A glycine in an exposed loop, with no side chain to shield its backbone, sits at the center of the site on this target, an XRE family DNA-binding transcriptional regulator from Paracoccus.

Target: MRFRIKEHRTRLGWTQDHLAKASGLTKGYLSLLEHGKRDPSAEALRSLAAAFGVDVTEMIEPDSAEAQDAIDHLAVYMKLDPEDKVAVSRIARKMLPNGDP

Starting antibody Fv: VH: EVQLLESGGRLVQPGGSLTLSCAASGFTFSDYPMSWLRQAPGKGLEWVSGIEPDPDIIYYAASVKGRFTISRDNSKNTLYLQMNSLTADDTAVYYCAKLLDPYIVSYGLDYWGQGTLVTVSS VL: DIQMTQSPSTLSASVGDRVNITCRASQSITDFLAWYQQKPGKAPKFLMYKASTLHTGVPSRFSGSGSGTEFTLTISSLQPDDFATYYCQHRDADSLTFGQGTKVEIK

Modelled complex:
């Protein structure tokens, strides 16, 4: 799975130092992420998306049709009001094969 | 449990040199950025230097740049601070500290050692 | 570099009081702010990060608020153990700055 870190950084005209400062991540970590040597944690991905001013779903380049479908669903989910997020999550959990909460 | 143990603080003359050590245990030392901080008697906290898990990525406060050298030995779980050209302004308790998160420096320093006293006096 | 200014410098209070300590940044730091407690002769103790997220084991009477340039540490009901000096701290990738500290003393 690829993450669009360098793409968004270069779109904004930012150095890696600028991104480190804006995201609160270490310089070493950002270098690893941009070179594909490491995948970002969920928290790091959120921090990067916030720094770039984009949704977290715009950070992800899917490597399969299933991954693209998951990203598309997440993009819709993130735009829902809090009450609707709860409702969607409740329905999705009831649909799990083993009734997993 | 996380433990950080500083050592090496002592009385030195102005212009002298000193190396501080910090022994780390209870976490994967090689994964975490580390910092040195200090506190002069009756004064507030001051950051001195930081080092990332990659030992080549190093930061210094302006007041110590060119005089102090931070290093780490990940195989020995030890952080070092080599201090040269010491002056009375360097008199302080020196602390080593661990970042809360391996990657998110903005979260802060969750564990601190007890400190080691460095006194620079003629 | 970013300057962190705390107010007040010293605060006198009684057990049971609600205490507010303010930290102001010279420019926006979003929520990149941590709070520490320090007692004389002891290392600082980590209280919270991201302006408002309590560290494990910190009593719930401690809370934090703010974003951007102004931040507040609140102790809802001061206890004897809470008389100490409190520091705010900002860190980005290449610098780390403390406020000058706020000493909370018994009235």
């Amino acid at each position: 799975m690829r993450f669009r870190i360098k793409e968004h950084r270069t779109r904004l005209g930012w150095t890696q130092d600028h991104l480190a400062k804006a995201s609160g991540l270490t310089k070493g970590y950002l270098s690893l992420l941009e070179h594909g040597k490491r995948d970002p944690s969920a928290e790091a991905l959120r921090s990067l998306a916030a720094a770039f001013g984009v949704d977290v779903t715009e950070m992800i380049e899917p490597d399969s049709a299933e991954a693209q479908d998951a990203i598309d669903h997440l993009a819709v989910y993130m735009k829902l009001d809090p009450e609707d997020k709860v409702a969607v999550s409740r329905i999705a959990r009831k649909m799990l094969p083993n009734g997993d909460p | 449990e996380v433990q950080l143990l500083e050592s090496g603080g002592r009385l030195v003359q102005p212009g002298g040199s000193l190396t501080l050590s910090c022994a780390a245990s209870g976490f994967t030392f090689s994964d975490y950025p580390m910092s040195w901080l200090r506190q002069a008697p009756g004064k507030g906290l001051e950051w001195v230097s930081g080092i990332e898990p990659d030992p080549d990525i190093i930061y210094y406060a302006a007041s110590v740049k060119g005089r102090f050298t931070i290093s780490r030995d990940n195989s020995k779980n030890t952080l070092y601070l080599q201090m040269n050209s010491l002056t009375a302004d360097d008199t302080a308790v020196y602390y080593c500290a661990k970042l809360l998160d391996p990657y998110i420096v903005s979260y802060g320093l969750d564990y601190w050692g007890q400190g080691t006293l460095v006194t620079v006096s003629s | 570099d970013i300057q962190m200014t705390q107010s007040p410098s010293t605060l006198s209070a009684s057990v049971g009081d609600r205490v507010n300590i303010t930290c102001r940044a010279s420019q926006s730091i979003t929520d990149f702010l941590a709070w520490y407690q320090q007692k004389p002769g002891k290392a600082p103790k980590f209280l919270m990060y991201k302006a408002s997220t309590l560290h494990t084991g910190v009593p719930s009477r401690f809370s934090g608020s703010g974003s951007g340039t102004e931040f507040t540490l609140t102790i809802s009901s001061l206890q004897p153990d809470d008389f100490a000096t409190y520091y705010c701290q900002h860190r980005d990738a290449d610098s780390l700055t403390f406020g000058q500290g706020t000493k909370v003393e018994i009235k």

All structures and effects described here come from a structural model and remain unverified predictions. Numbering runs sequentially along each chain. Each mutant is built on the current lead, initially the starting Fv.

Q: Heavy-chain Y103 bonds backbone to backbone with target T26, packs against Y29 and hydrogen-bonds to R38. Heavy-chain Y107 hydrogen-bonds to target E43. Following Y103→R and Y107→F, how does predicted binding compare with the current lead's?

A: It is worse. R103 keeps T26 and Y29 but loses the bond to R38, whose like charge may repel it. F107, lacking a hydroxyl, only rests against E43. Either change could be responsible.

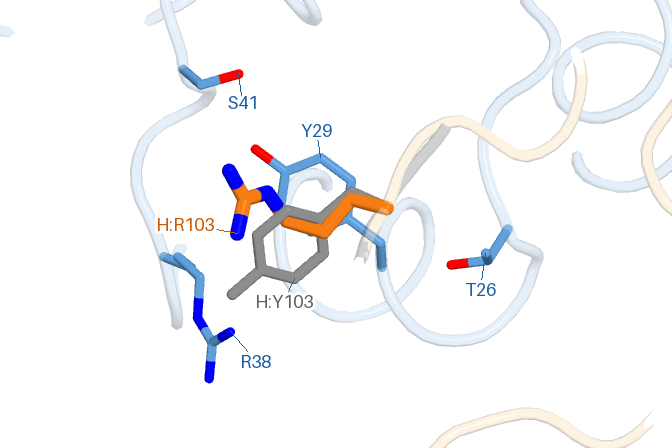
Heavy-chain Y103→R near target T26, Y29 and R38, with the old side chain gray, the new one orange and target residues blue. In every panel, a dashed line is a polar contact in that particular model; the discussion ignores those that don't recur across predictions.

Q: Heavy-chain I57 grazes target G28, while heavy-chain Y103 engages T26, Y29 and R38. What is the predicted impact of I57→L with Y103→H?

A: Binding strengthens, and this mutant becomes the current lead. L57 brushes target K27 and G28. H103 keeps T26 and Y29 without the R38 bond, and heavy-chain V105 stops packing on T26. These contacts do not explain the gain.

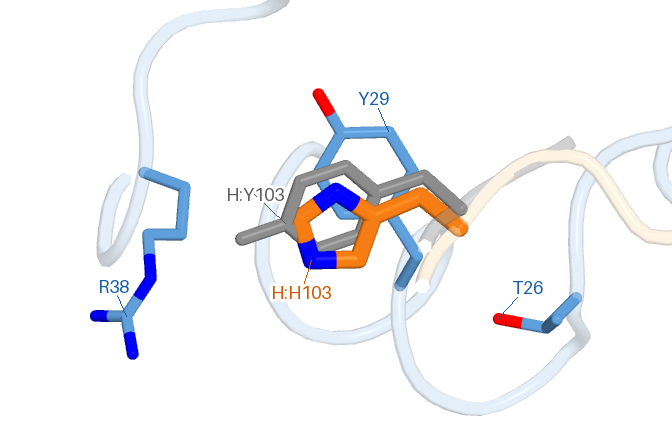
Heavy-chain Y103→H beside target T26, Y29 and R38.

Q: Heavy-chain Y59 lies against target K27, and heavy-chain Y107 bonds to E43. Is the Y59→N, Y107→K mutant expected to bind less well?

A: No, about as well, so the lead stays. N59 hardly reaches K27, while K107 forms a salt bridge with E43. The charge pair may offset the lost packing.

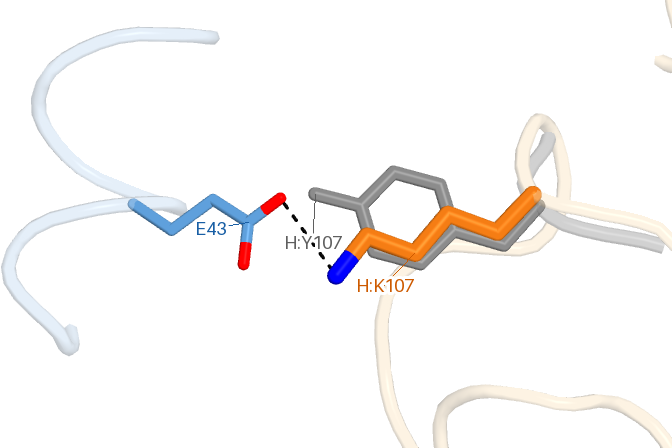
Heavy-chain Y107→K beside target E43.

Q: Heavy-chain H103 contacts target T26 and Y29, and heavy-chain S106 makes a backbone hydrogen bond with G24. Assess whether H103→S with S106→Y damages predicted binding.

A: It does, severely. S103 keeps the same partners. Y106 bonds to target E43 and S47 but trades the G24 backbone bond for packing. Other contacts with target K21, L25 and T26 disappear, suggesting that the bulky ring disturbs the fit.

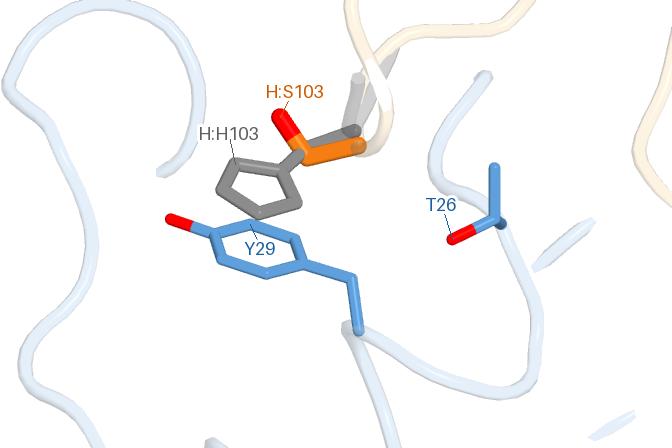
Heavy-chain H103→S beside target T26 and Y29.

Q: Heavy-chain E52 packs against target T26 and bonds to the backbone of K27 and G28. Light-chain F32 covers target A22, S23 and G24. After E52→N and F32→R, how does modelled binding compare?

A: It is far worse, and the antibody can no longer be placed reliably. Glutamate's charge suits the exposed backbone amides where a helix begins, and a flat ring suits a patch of small residues. Losing either could be to blame.

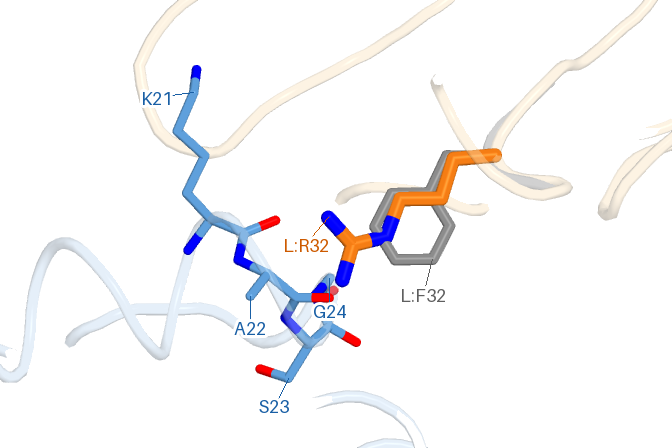
Light-chain F32→R, overlaid on the earlier pose, near target K21, A22, S23 and G24.

Q: Light-chain D92 packs and forms a salt bridge with target K21, while light-chain S95 has no lasting target contact. What do D92→A and S95→E do to predicted binding strength?

A: They leave it about the same, and neither is kept. Neither new residue holds the target. The bridge appears dispensable, perhaps because light-chain D94 also pairs with K21.

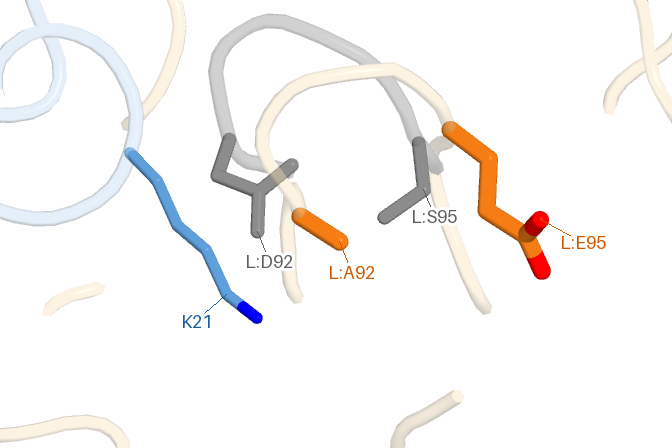
Light-chain D92→A and S95→E near target K21.

Q: Heavy-chain S106 bonds to the backbone of target G24, and light-chain S95 sits clear of the target. Is the S106→N, S95→D mutant predicted to bind less well?

A: Yes, less well. D95 finds no partner. N106 presses against G24 without the backbone bond, and light-chain F32 slips off target A22 and G24. Even a modest enlargement may crowd this spot.

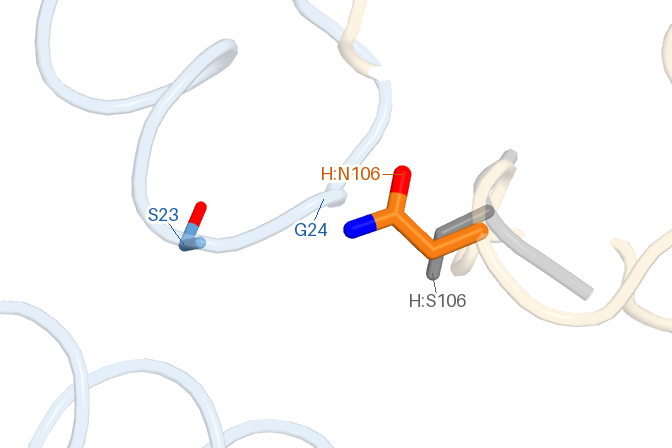
Heavy-chain S106→N beside target S23 and G24.

Q: Heavy-chain S106 bonds to target G24, and light-chain D92 pairs with K21. Assess whether S106→V with D92→E harms computed binding.

A: It does, greatly. E92 preserves the packing and the salt bridge, whereas branched V106 touches G24 but loses the backbone bond. Position 106 is therefore the likelier cause.

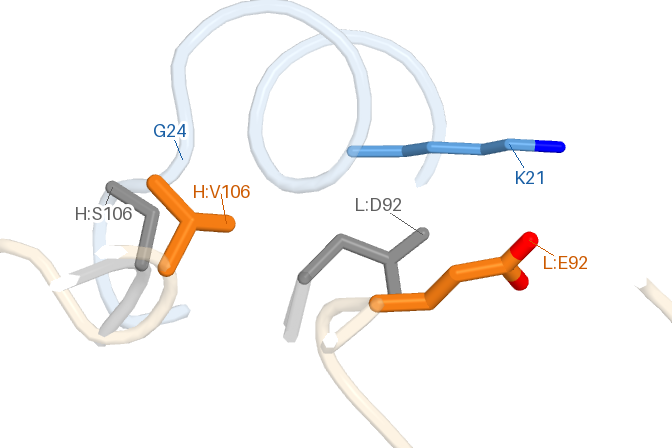
Light-chain D92→E and heavy-chain S106→V with target K21 and G24.

Q: Heavy-chain H103 bonds to target T26 and leans on Y29, while light-chain D92 pairs with K21. Following H103→G and D92→Y, how does predicted binding compare?

A: It is weaker. G103 keeps the backbone bond but has no side chain to lay against Y29. Y92 touches K21 without a charge pair. Since D92→A was tolerated, the lost Y29 packing seems more important than the lost bridge.

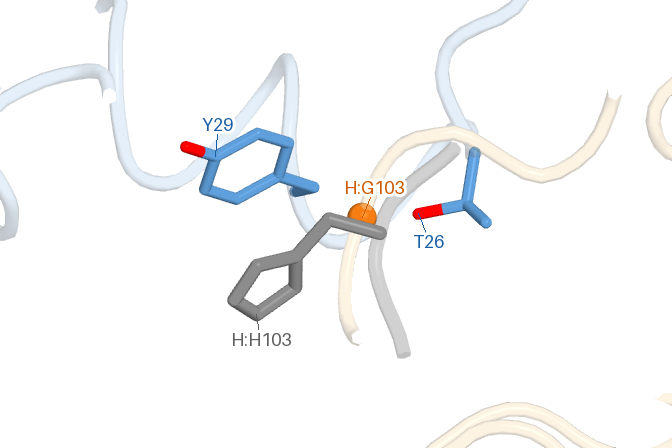
Heavy-chain H103→G beside target T26 and Y29.

Q: Heavy-chain V105 shares a backbone hydrogen bond with target G24. Identify the expected impact of V105→I.

A: Binding is essentially unaffected, and valine stays. I105 keeps the bond and adds packing against target T26. A similar branched side chain probably preserves the backbone geometry.

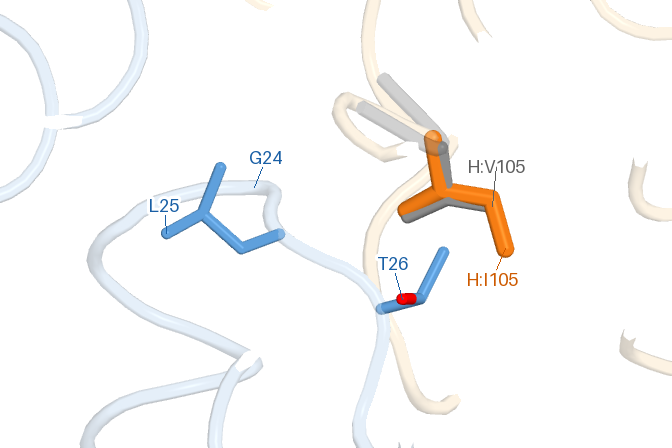
Heavy-chain V105→I beside target G24, L25 and T26.

Q: Heavy-chain I104 packs against target L25 and E43, and light-chain D94 forms a salt bridge with K21. Does the I104→T, D94→V mutant bind less well in the model?

A: Yes, it does. Smaller, polar T104 only skims target G24, L25 and T26, while V94 grazes K21 and K27. Hydrophobic packing and a charge pair vanish together, so their costs cannot be separated.

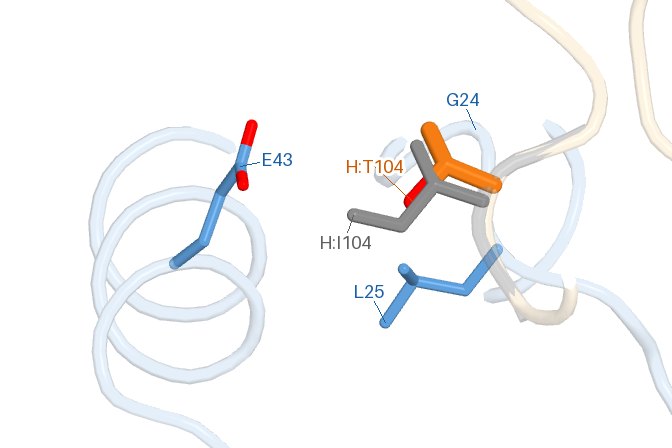
Heavy-chain I104→T near target G24, L25 and E43.

Q: Heavy-chain P102 lightly brushes target T26. Assess whether P102→A damages predicted binding.

A: It doesn't; binding is stable, and the lead is unchanged. A102 makes the same faint contact, so proline's rigidity seems unnecessary here.

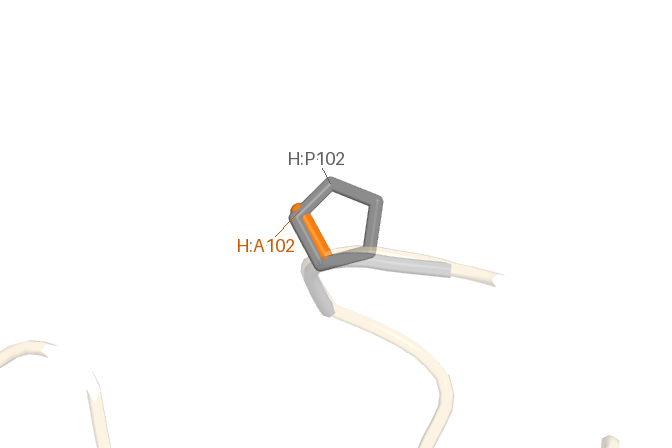
Heavy-chain P102→A, with no target residue close enough to draw.

Q: Heavy-chain L99, at the base of CDR-H3, makes no sustained target contact. Following L99→N, how does modelled binding compare?

A: It is better, and this mutant becomes the current lead. N99 is also out of contact, so the effect is presumably indirect, perhaps through the shape of the loop.

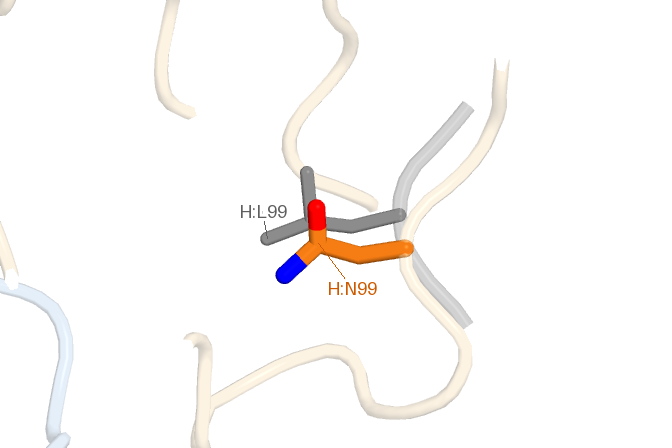
Heavy-chain L99→N, with no target residue close enough to draw.

Q: In this lead, heavy-chain H103 contacts target T26 and Y29 and also hydrogen-bonds to R38. Heavy-chain Y107 both bonds and packs with E43. What is the predicted impact of H103→I with Y107→H?

A: Binding strength decreases. I103 retains T26 and Y29, but its nonpolar side chain cannot bond to R38. Shorter H107 scarcely reaches E43. Both losses may contribute.

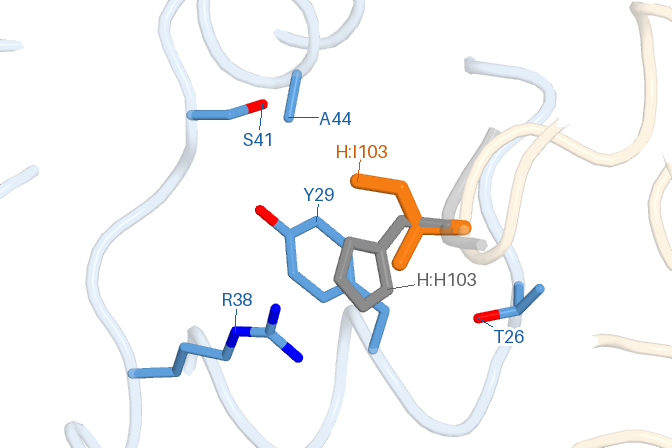
Heavy-chain H103→I near target T26, Y29 and R38.

Q: Light-chain F32 covers target A22, S23 and G24, and light-chain D92 rests against K21. Is the F32→Y, D92→R mutant expected to bind less well?

A: Yes, less well. Y32 gains hydrogen bonds to target S47 and the S23 backbone, but no longer packs on A22 or G24. R92 touches K21, bringing like charges together. The shifted ring or the repulsion may outweigh the new bonds.

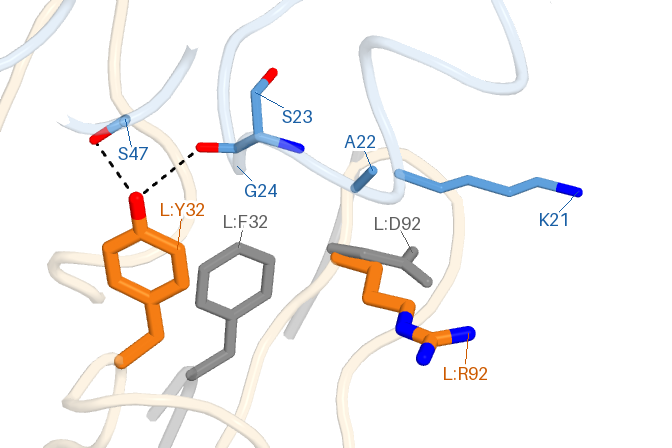
Light-chain F32→Y and D92→R near target K21, A22, S23, G24 and S47.

Q: Neither light-chain D31 nor light-chain R91 touches the target consistently. Assess whether D31→N with R91→Q harms predicted binding.

A: It doesn't; binding improves, and both changes enter the current lead. Both neutral amides also stay clear of the target, so direct contacts offer no explanation.

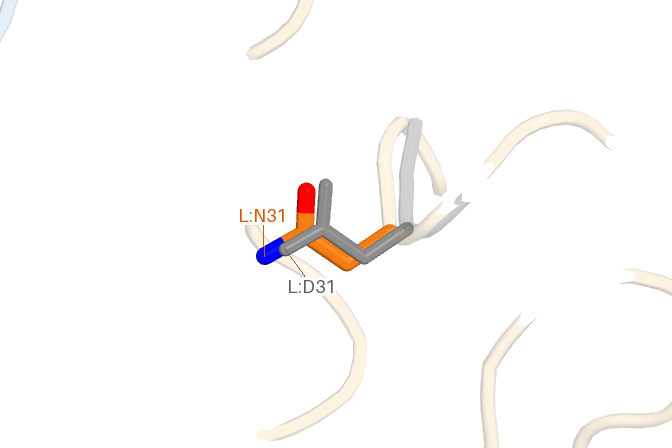
Light-chain D31→N, with no target residue close enough to draw.

Q: Heavy-chain I104 packs against target L25 and E43, and heavy-chain V105 bonds to the G24 backbone. After I104→R and V105→E, how does computed binding compare?

A: It is much worse, with no dependable binding pose, and the lead stands. Long, charged side chains are probably costly to bury where compact hydrophobic ones sat.

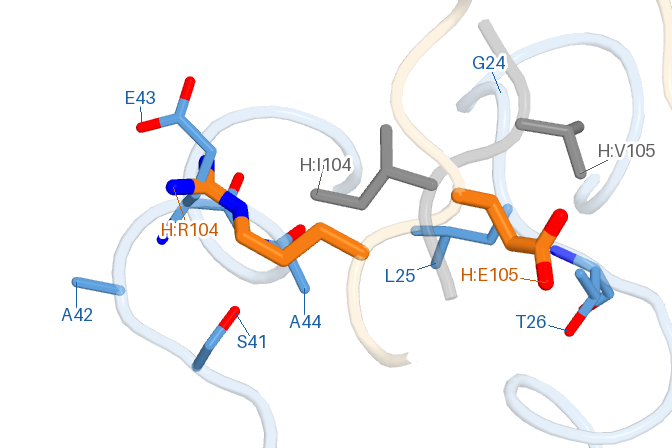
Heavy-chain I104→R and V105→E, overlaid on the earlier pose, near target G24, L25, T26 and E43.

The best design carries heavy-chain I57→L, L99→N and Y103→H with light-chain D31→N and R91→Q. It is predicted to bind far better than the start, through a confidently modelled interface that also includes a salt bridge from light-chain K50 to target E43.

Final Fv: VH: EVQLLESGGRLVQPGGSLTLSCAASGFTFSDYPMSWLRQAPGKGLEWVSGIEPDPDLIYYAASVKGRFTISRDNSKNTLYLQMNSLTADDTAVYYCAKNLDPHIVSYGLDYWGQGTLVTVSS VL: DIQMTQSPSTLSASVGDRVNITCRASQSITNFLAWYQQKPGKAPKFLMYKASTLHTGVPSRFSGSGSGTEFTLTISSLQPDDFATYYCQHQDADSLTFGQGTKVEIK

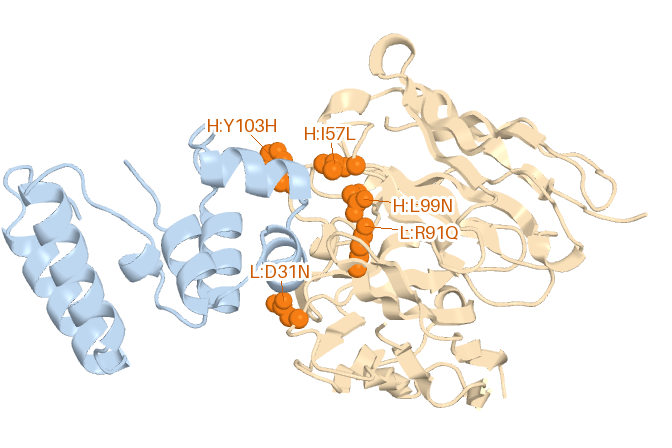
The final complex, target pale blue and binder pale orange, with side chains that differ from the start as orange spheres.

The predictions favor a CDR-H3 that pairs its backbone with target G24 and T26. In the heavy chain, that means histidine at 103 against target Y29 and R38, isoleucine at 104 against L25, valine or isoleucine at 105, and a small serine at 106. Position 107 suits a long hydrogen-bond donor that reaches target E43, such as tyrosine or possibly lysine.

Around this core, the predictions favor heavy-chain E52 at the backbone of target K27 and G28, light-chain F32 over target A22 to G24, and light-chain D94 near target K21, while light-chain D92 is more expendable. Neutral amides are preferred away from direct contact, at heavy-chain 99 and at light-chain 31 and 91 together.

Most of these preferences rest on paired changes. With that caution, avoid enlarging heavy-chain 106, charging heavy-chain 104 and 105, or placing arginine beside target K21 or R38.